Redesigning a minibinder against a DUF1330 domain protein, one trial at a time

The target is a DUF1330 domain-containing protein from Desulfobacterales, and the sequence shown may be only one domain of it. DUF marks a protein family whose function was unknown when it was named.

Target sequence: MAFIEPTGRQLKKLSEMKHEGPIVMVNLLKLKKGGGQESYAKYSDASLKIVQKIGGRVIYFGKYMMPVIGDGDWDGVLLVEYPSIEAFFEMVNSPEYKATVHHRSEALEDSRLWATRPIA

The binder is a minibinder of 67 residues, a small helical protein.

Starting binder sequence: SDNSSIPQFARKVLRNVPYVIKELDDDDQKKVKKLTKKAKKLLKDAGDEKNQDKLSKILSKFIFIFL

The predicted pose of the binder on its target:
Amino acid sequence: MAFIEPTGRQLKKLSEMKHEGPIVMVNLLKLKKGGGQESYAKYSDASLKIVQKIGGRVIYFGKYMMPVIGDGDWDGVLLVEYPSIEAFFEMVNSPEYKATVHHRSEALEDSRLWATRPIA
Amino acid sequence: SDNSSIPQFARKVLRNVPYVIKELDDDDQKKVKKLTKKAKKLLKDAGDEKNQDKLSKILSKFIFIFL
Repeated sequence: MAFIEPTGRQLKKLSEMKHEGPIVMVNLLKLKKGGGQESYAKYSDASLKIVQKIGGRVIYFGKYMMPVIGDGDWDGVLLVEYPSIEAFFEMVNSPEYKATVHHRSEALEDSRLWATRPIA
Repeated sequence: SDNSSIPQFARKVLRNVPYVIKELDDDDQKKVKKLTKKAKKLLKDAGDEKNQDKLSKILSKFIFIFL
């Protein structure tokens, strides 16, 4: 089963979470063959500026190699820090983001997006 | 600012390019070398908004090539 877009339930749950300070979003990405790279690049061309505008930053970008323990079949990993949960929602609710997010959905065969509380 | 997220991301990519470029085919190696030269020049004035716009496009091309 593929997971591309967040559900309204999960977004509501995140918005109600009592957390102050930064969050780090863990993105696991599996691109569609035949155009996934191009679509994701279009998304990143717009989204990197939006991330910067709301005070976020890409803290890690890695090309997936292999699962050393367990399983997995990915293309890449992005860690994106946001200064708060509210900053993340400012981005996802913005007209600029809404205009580009379809490029992300079109790019992905599968994905994970995990909200985390950074300790270090 | 020269410490905003786009210049910081670009610096991290450039730091790792020497270790990953050999995994690419010849055409992509040429593209990465060219993009690297452009990015280094733009980073000399990384606080400039036009330079950050150009860096953002370069980063998207790195994402395309490496992802």

The site on the target combines a helical face with neighboring strands. The helices supply Q37, E38, A41, S44, D45, L48, K49, V51 and Q52. The strands supply L31, R57, V58, I59, F61, K63, D75 and G76, and G56 lies in a loop. Greasy patches, such as the one around L48, V58 and F61, therefore sit close to charged residues such as D45, K49 and R57. The binder meets this surface with its first helix, its third helix and its C-terminal tail. Some numbers occur in both chains, so each residue is assigned to the target or the binder.

All structures and all outcomes here, good, bad or neutral, are computed rather than measured. Whether any of these designs binds in reality is unknown. Each trial is compared with the baseline, the best design so far, and its replacements are kept only if it becomes the new baseline.

Trial 1 makes two replacements in the binder's first helix, S5Q and F9K. S5 hydrogen-bonds to the target's Q52 and to the backbone of G56, and lies against R57. F9 sits on the greasy patch of L48, V58 and F61. The pair brings a large predicted loss, and the baseline stands. The model finds no reliable placement for the variant, so its new contacts cannot be read. A likely contributor is K9, which brings a positive charge to a patch that suits a greasy ring.

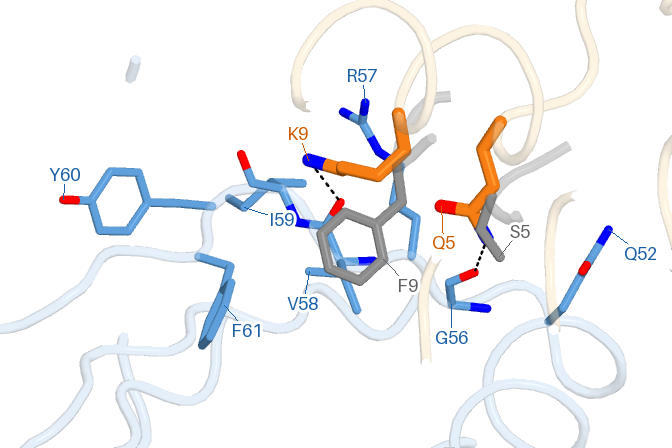
Close-up of S5Q and F9K, with the old side chains in gray, the new ones in orange and the target's residues, including Q52, G56, R57, V58 and F61, in blue. Throughout, dashed lines are the polar contacts of just the one model drawn; the description keeps to bonds found in a majority of the models.

Trial 2 combines I6T, Q8E and D53Q. The binder's I6 lies against the target's K49 and Q52, and its backbone hydrogen-bonds to Q52. Q8 only grazes R57, and D53, on the third helix, only grazes K49. The variant is inferior by the score, a plain loss, and is not kept. The binder shifts on the target, and none of the three new residues holds a lasting contact. S4 and S5 also lose hydrogen bonds to Q52, while F9 gains contact with I59. One plausible reason is that threonine is smaller and more polar than isoleucine, so it anchors the first helix less well.

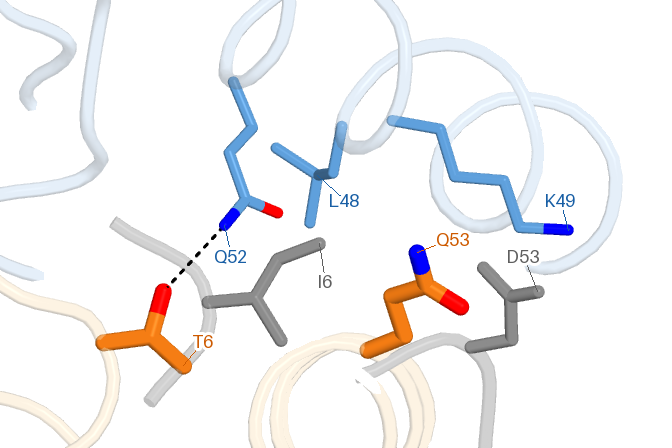
Close-up of I6T and D53Q beside the target's L48, K49 and Q52.

Trial 3 tests F9T, F64K and L67E together. F9 covers the target's L48, V58 and F61. F64, near the end of the third helix, touches Q37, E38 and A41, and its backbone hydrogen-bonds to Q37. L67, the last residue, nestles among L31, Y40, F61, D75 and G76. The combination is computed to be strongly unfavorable, so the baseline is unchanged. No trustworthy pose emerges, and the three effects cannot be separated. E67 is a reasonable suspect, since it places a negative charge among greasy residues and near the acidic D75.

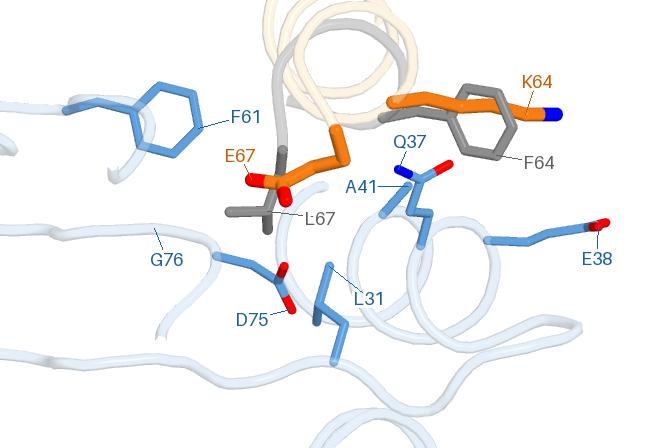
Close-up of L67E and F64K with the target's L31, Q37, E38, A41, F61, D75 and G76.

Trial 4 makes gentler replacements: F9L, K12R and S60A. F9 fills the same greasy patch as before. K12 hydrogen-bonds to the backbone of the target's I59, with its positive charge near that of R57. S60, on the third helix, hydrogen-bonds to S44 and to the backbone of D45. The result is a predicted loss of plain size, and none of the three is adopted. R12 keeps the bond to I59, but L9 now reaches only V58, and A60 touches D45 without hydrogen bonds. The tail loosens too, as F66 loses F61 and L67 loses Y40 and D75. Part of the cost may come from alanine, which has no hydroxyl group to replace serine's hydrogen bonds.

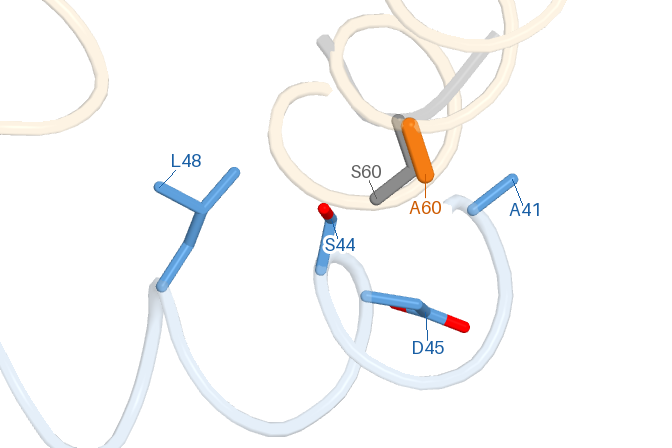
Close-up of S60A near the target's A41, S44, D45 and L48.

Trial 5 introduces S5L, I6E and K57H. S5 bonds to the target's Q52 and G56, and I6 rests on K49 and Q52. K57, on the third helix, forms a salt bridge with D45, although it also lies near the like-charged K49. By the score this variant is far inferior, and the baseline remains. The predicted complex is too uncertain to show what the new residues touch. One likely weakness is H57: histidine is mostly uncharged at neutral pH, so it is a poorer partner for D45 than lysine.

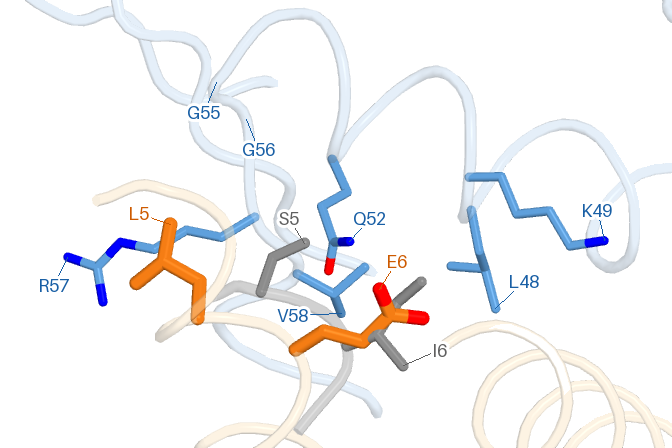
Close-up of S5L and I6E, with the variant laid onto the earlier design's pose, near the target's L48, K49, Q52, G56, R57 and V58.

Trial 6 changes S4N, L59F and L67R. S4 hydrogen-bonds to the target's Q52, L59 lies against L48, and L67 fills the pocket formed by L31, Y40, F61, D75 and G76. A large predicted loss follows, and nothing is carried forward. Again the model cannot place the binder with confidence. R67 could in principle attract D75, but its charge probably suits the greasy L31 and F61 poorly. The roles of N4 and F59 remain unresolved.

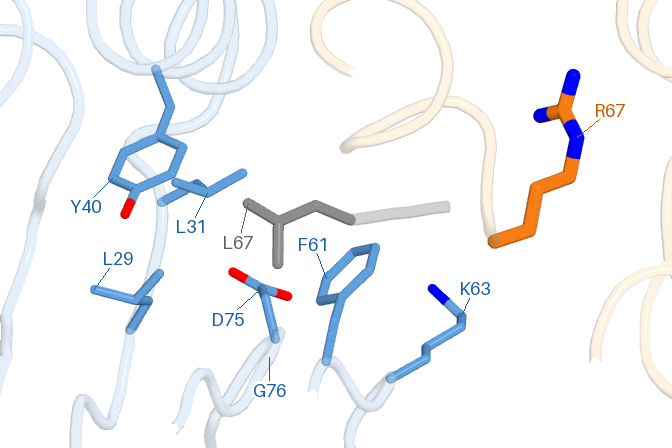
Close-up of L67R, with the variant laid onto the earlier design's pose, among the target's L31, Y40, F61, K63, D75 and G76.

Trial 7 pairs two modest replacements, S5T and Q52E, with L67Y. S5 and L67 make the contacts already described, and the binder's Q52 hydrogen-bonds to the target's own Q52. The trio is computed to be highly unfavorable, leaving the baseline in place. With no dependable pose, the contacts do not say which replacement is to blame. Tyrosine is uncharged, so charge at position 67 cannot be the explanation here.

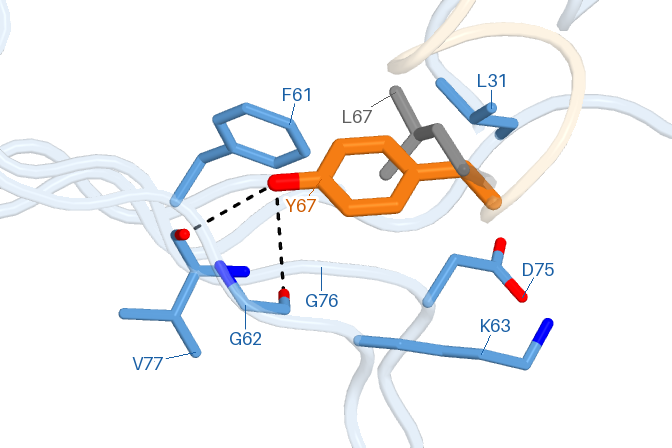
Close-up of L67Y with the target's L31, F61, K63, D75, G76 and V77.

Trial 8 makes two replacements, S5A and F64E. S5 offers side-chain hydrogen bonds to the target's Q52 and G56, while F64 lies over Q37, E38 and A41. This variant is superior by the score, a plain gain, and both replacements enter the baseline. A5 keeps its backbone bond to Q52 and touches Q52 and R57. E64 still covers Q37, E38 and A41, despite lying near the like-charged E38. Elsewhere, I6 reaches L48, S56 bonds to D45, and the backbone of L67 bonds to K63, while K12 and S60 each lose a bond. A polar side chain may suit the neighborhood of Q37 and E38 better than an exposed ring, but the trial does not separate the two replacements.

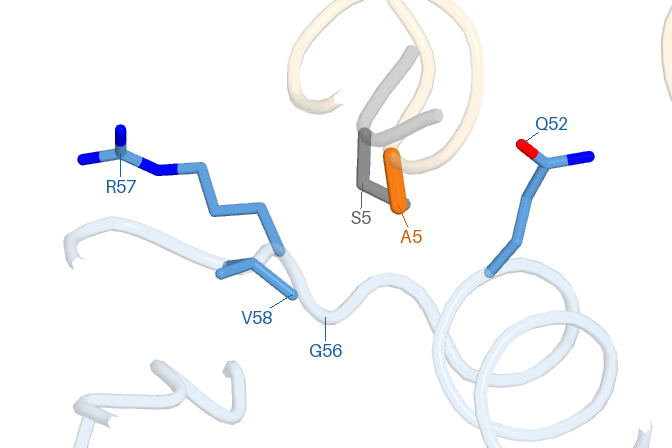
Close-up of S5A near the target's Q52, G56, R57 and V58.

Trial 9 adds S1N, S4G and F62M. Of the three original residues, only S4 touches the target, through Q52; S1 and F62 have no lasting contact. The outcome is a predicted gain, again of plain size, and all three are carried forward. G4 merely brushes Q52, and N1 and M62 still touch nothing. F9 and L59 lose L48, and I63 loses Y40. The contacts therefore do not explain the improvement.

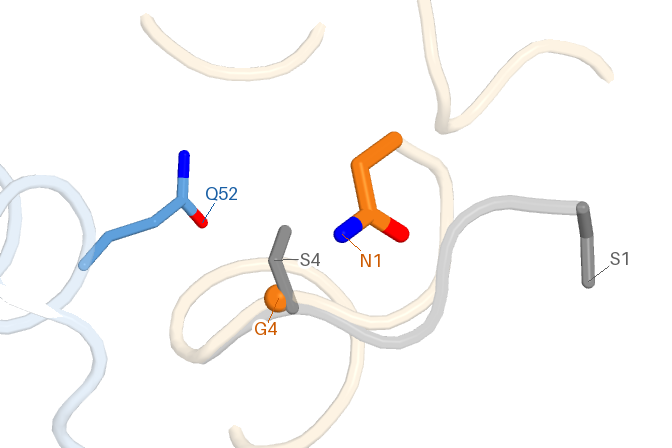
Close-up of S4G and S1N near the target's Q52.

Trial 10 trims two neighbors on the third helix, L59A and S60G. In the current baseline L59 only skims the target's L48, while S60 sits against A41 and D45. The double replacement is computed to be unfavorable by a plain margin, and the baseline holds. A59 touches nothing and G60 only grazes A41. K12 moves away from R57, and E64 loses A41. Glycine has no side chain to fill the space beside D45, which may explain part of the loss.

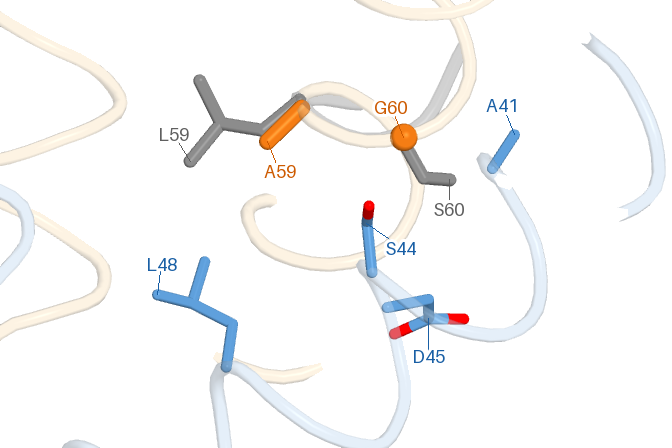
Close-up of S60G and L59A near the target's A41, S44, D45 and L48.

Trial 11 makes L59A alone, leaving S60 in place. The leucine being removed has only its slight contact with the target's L48. On its own the replacement gives a plain predicted gain, and L59A joins the baseline. A59 makes no lasting contact, but F9 returns to L48, and S60 regains its hydrogen bonds to S44 and the backbone of D45. The smaller alanine may let these neighbors settle better. Set beside the previous trial, this result points to S60G as the harmful member of that pair.

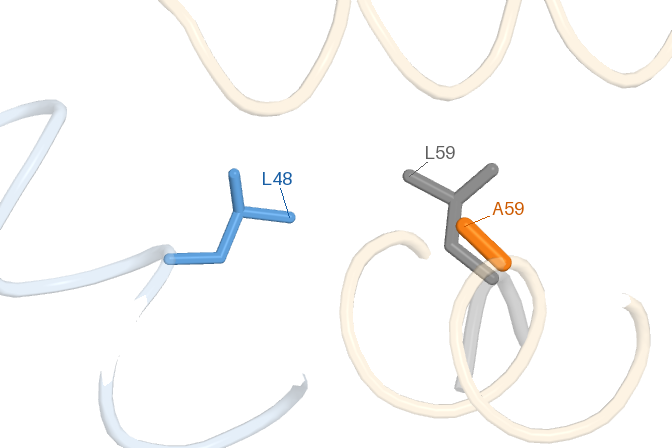
Close-up of L59A near the target's L48.

Trial 12 combines I6L, K57E and S60K. I6 now touches the target's L48, K49 and Q52, K57 holds its salt bridge with D45, and S60 bonds to S44 and D45. The predicted loss is large, and all three are dropped. The model offers no firm pose from which to read contacts. The plainest concern is E57, which turns an attraction to D45 into a repulsion between two negative charges.

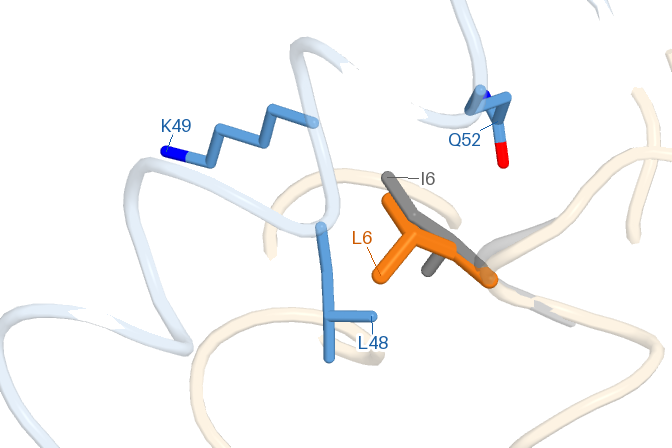
Close-up of I6L near the target's L48, K49 and Q52.

Trial 13 tries S60T and L67N. S60 has its contacts with the target's A41, S44 and D45. L67 lies against L31, F61 and K63, with a backbone hydrogen bond to K63. This pair is far inferior by the score, so the baseline does not move. T60 touches S44 and D45 but makes neither hydrogen bond, even though threonine also has a hydroxyl group. N67 leaves the pocket for Q37, and F66 loses its backbone bond to K63. Asparagine is polar, which probably makes it a poor substitute for leucine beside L31 and F61.

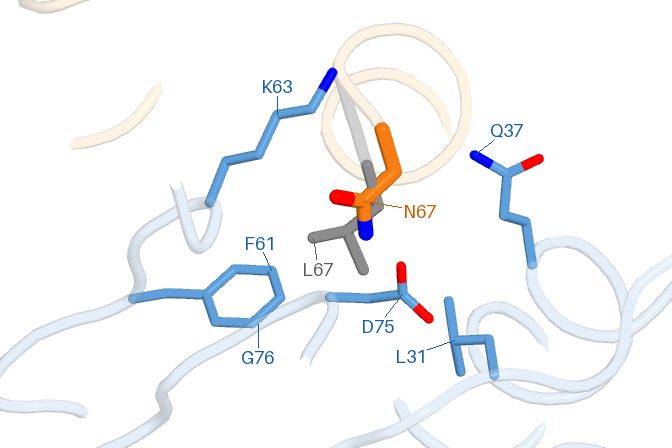
Close-up of L67N with the target's L31, Q37, F61, K63, D75 and G76.

Trial 14 is a single replacement, V13I, on the first helix at a position that touches no target residue. The score barely moves, and the baseline is retained. I13 makes no contact either, and the rest of the interface is unchanged. Swapping one greasy side chain for a slightly larger one away from the target appears to matter little.

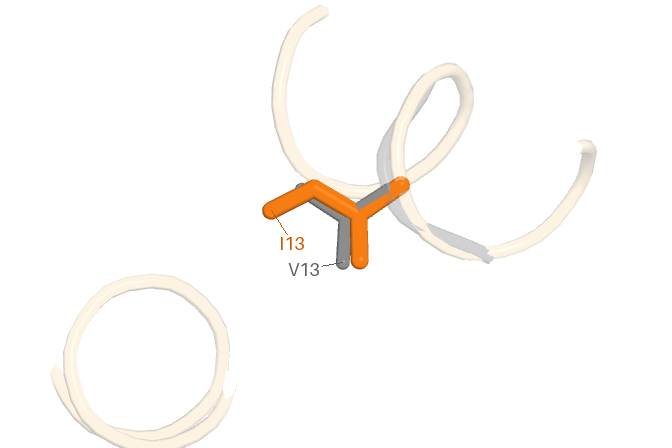
Close-up of V13I, where no target residue is close enough to be drawn.

Trial 15 repeats V13I and adds K22H and K38E. None of these binder positions contacts the target. The combination is predicted to be about neutral, and it is not adopted. The new residues remain clear of the target, and the only recorded change is that L67 loses its contact with K63. Altering charge at these distant positions has little computed effect.

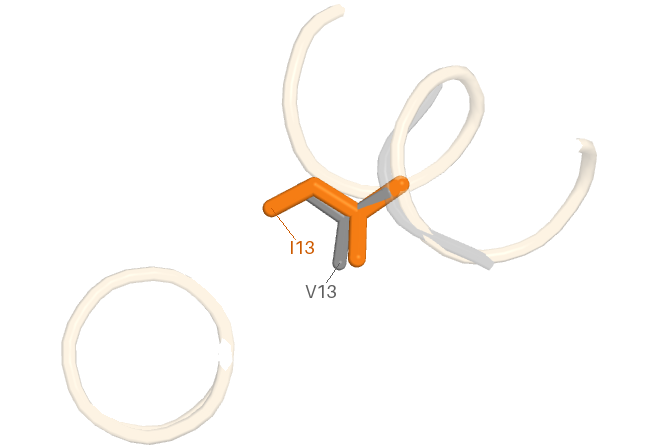
Close-up of V13I in the triple variant, where no target residue is close enough to be drawn.

Trial 16 brings D2E, A5S and S60G. D2 touches nothing, A5 keeps its backbone bond to the target's Q52, and S60 makes its usual contacts with A41, S44 and D45. Together they cause a large predicted loss, and the baseline stays. S5 does regain R57 and a hydrogen bond to the backbone of G56, and K12 gains bonds to the backbones of V58 and I59. Against that, G60 only skims A41, K57 loses its salt bridge with D45, and E64 loses A41. Glycine cannot supply serine's side-chain hydrogen bonds, a likely part of the cost, though the gains and losses do not fully account for its size.

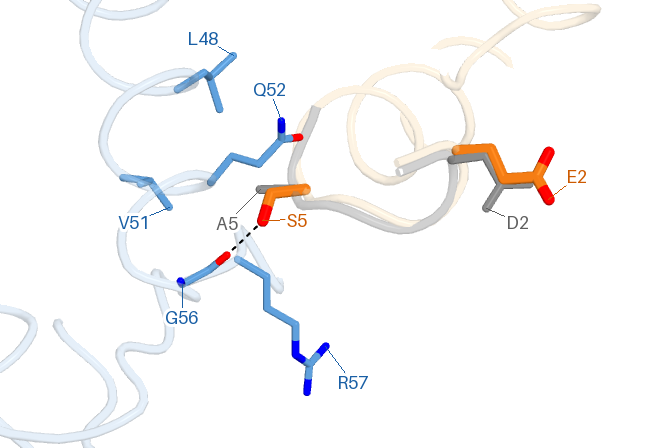
Close-up of A5S and D2E near the target's L48, V51, Q52, G56 and R57.

Trial 17 tests Q8E, F9W and E64L. Q8 lightly touches the target's R57, F9 covers L48, V58 and F61, and E64 lies over Q37, E38 and A41. The set is computed to be very unfavorable, and the baseline is kept. Its pose is too uncertain to interpret. L64 gives up polarity beside Q37 and E38, which may contribute, but W9 and E8 cannot be excluded.

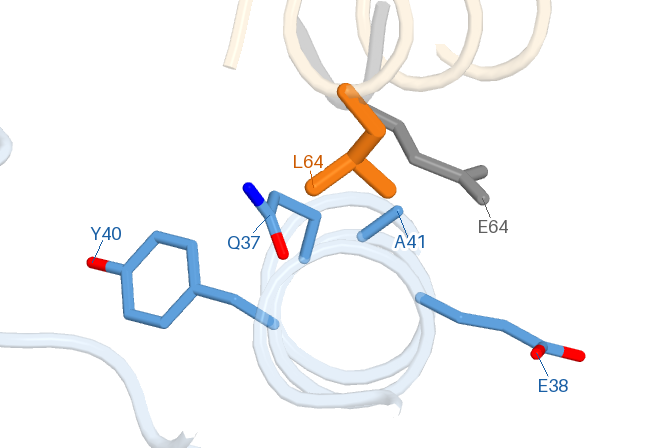
Close-up of E64L, with the variant laid onto the earlier design's pose, near the target's Q37, E38, Y40 and A41.

Trial 18 swaps charges at two binder positions without target contacts, K38E and E49K. The prediction is essentially level with the baseline, which is therefore left as it is. Neither new residue reaches the target. F9 loses L48, and the binder's D53 loses a salt bridge with the target's K49, yet the score hardly responds. The contacts do not explain why these losses cost so little.

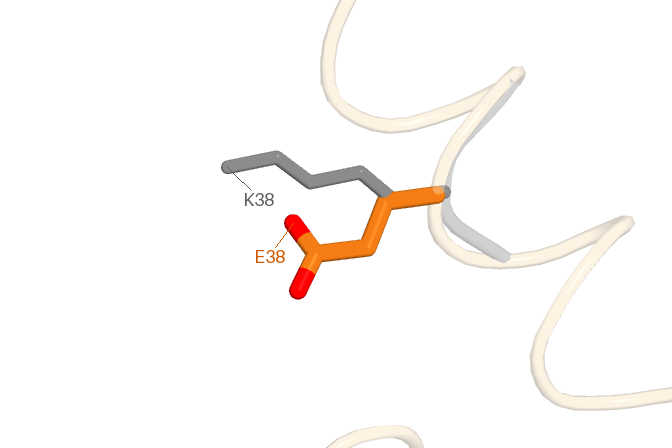
Close-up of K38E, where no target residue is close enough to be drawn.

The overall best is the baseline set in trial 11. It carries S1N, S4G, S5A, L59A, F62M and F64E, and is predicted to be far better than the starting design.

Final binder sequence: NDNGAIPQFARKVLRNVPYVIKELDDDDQKKVKKLTKKAKKLLKDAGDEKNQDKLSKIASKMIEIFL

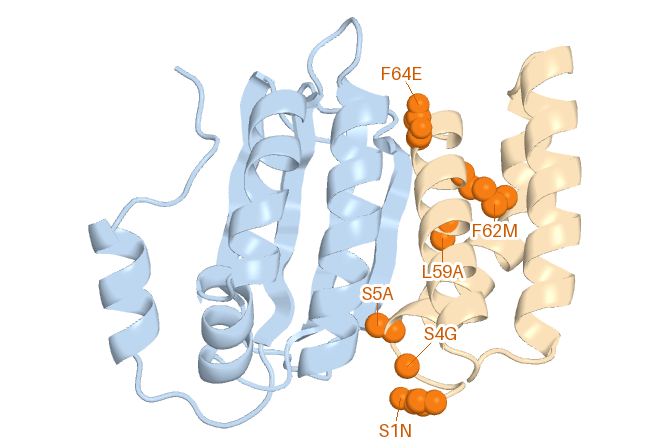
The whole final complex, with the target in pale blue, the binder in pale orange and the side chains that differ from the start shown as orange spheres.

What this target wants, as far as the predictions favor anything, is a greasy contact at each end of the interface and well-matched polar contacts between them. On the first helix, the binder's I6 and F9 cover the target's L48, V58 and F61. Threonine, glutamate and leucine at position 6, and lysine, threonine, leucine and tryptophan at position 9, all appear in losing combinations, so keeping the originals is favored, though none was tested alone. At the tail, L67 meets L31 and F61. Glutamate, arginine, tyrosine and asparagine there all accompany large losses, which favors a greasy, non-aromatic side chain, again without an isolated test.

On the third helix, K57 should stay positive to face the target's D45; histidine and glutamate both appear in large losses. S60 suits the space beside S44 and D45, and its alanine, glycine, threonine and lysine variants all fall in losing trials. The case against glycine is the strongest, because L59A helps alone but not when S60G is added. Position 64 favors glutamate near Q37 and E38 over the phenylalanine, lysine or leucine tried there, although its gain arrived together with S5A.

Small residues are favored at positions 4, 5 and 59: glycine, alanine and alanine. Only L59A is shown to help by itself. At position 5, additional hydrogen bonds did not ensure a better score. Away from the interface, V13I is neutral alone, and the changes at 22, 38 and 49 are neutral in combination, so these positions offer little to gain. The main things to avoid are charge in the greasy patches, a negative residue facing D45, and the loss of serine at position 60.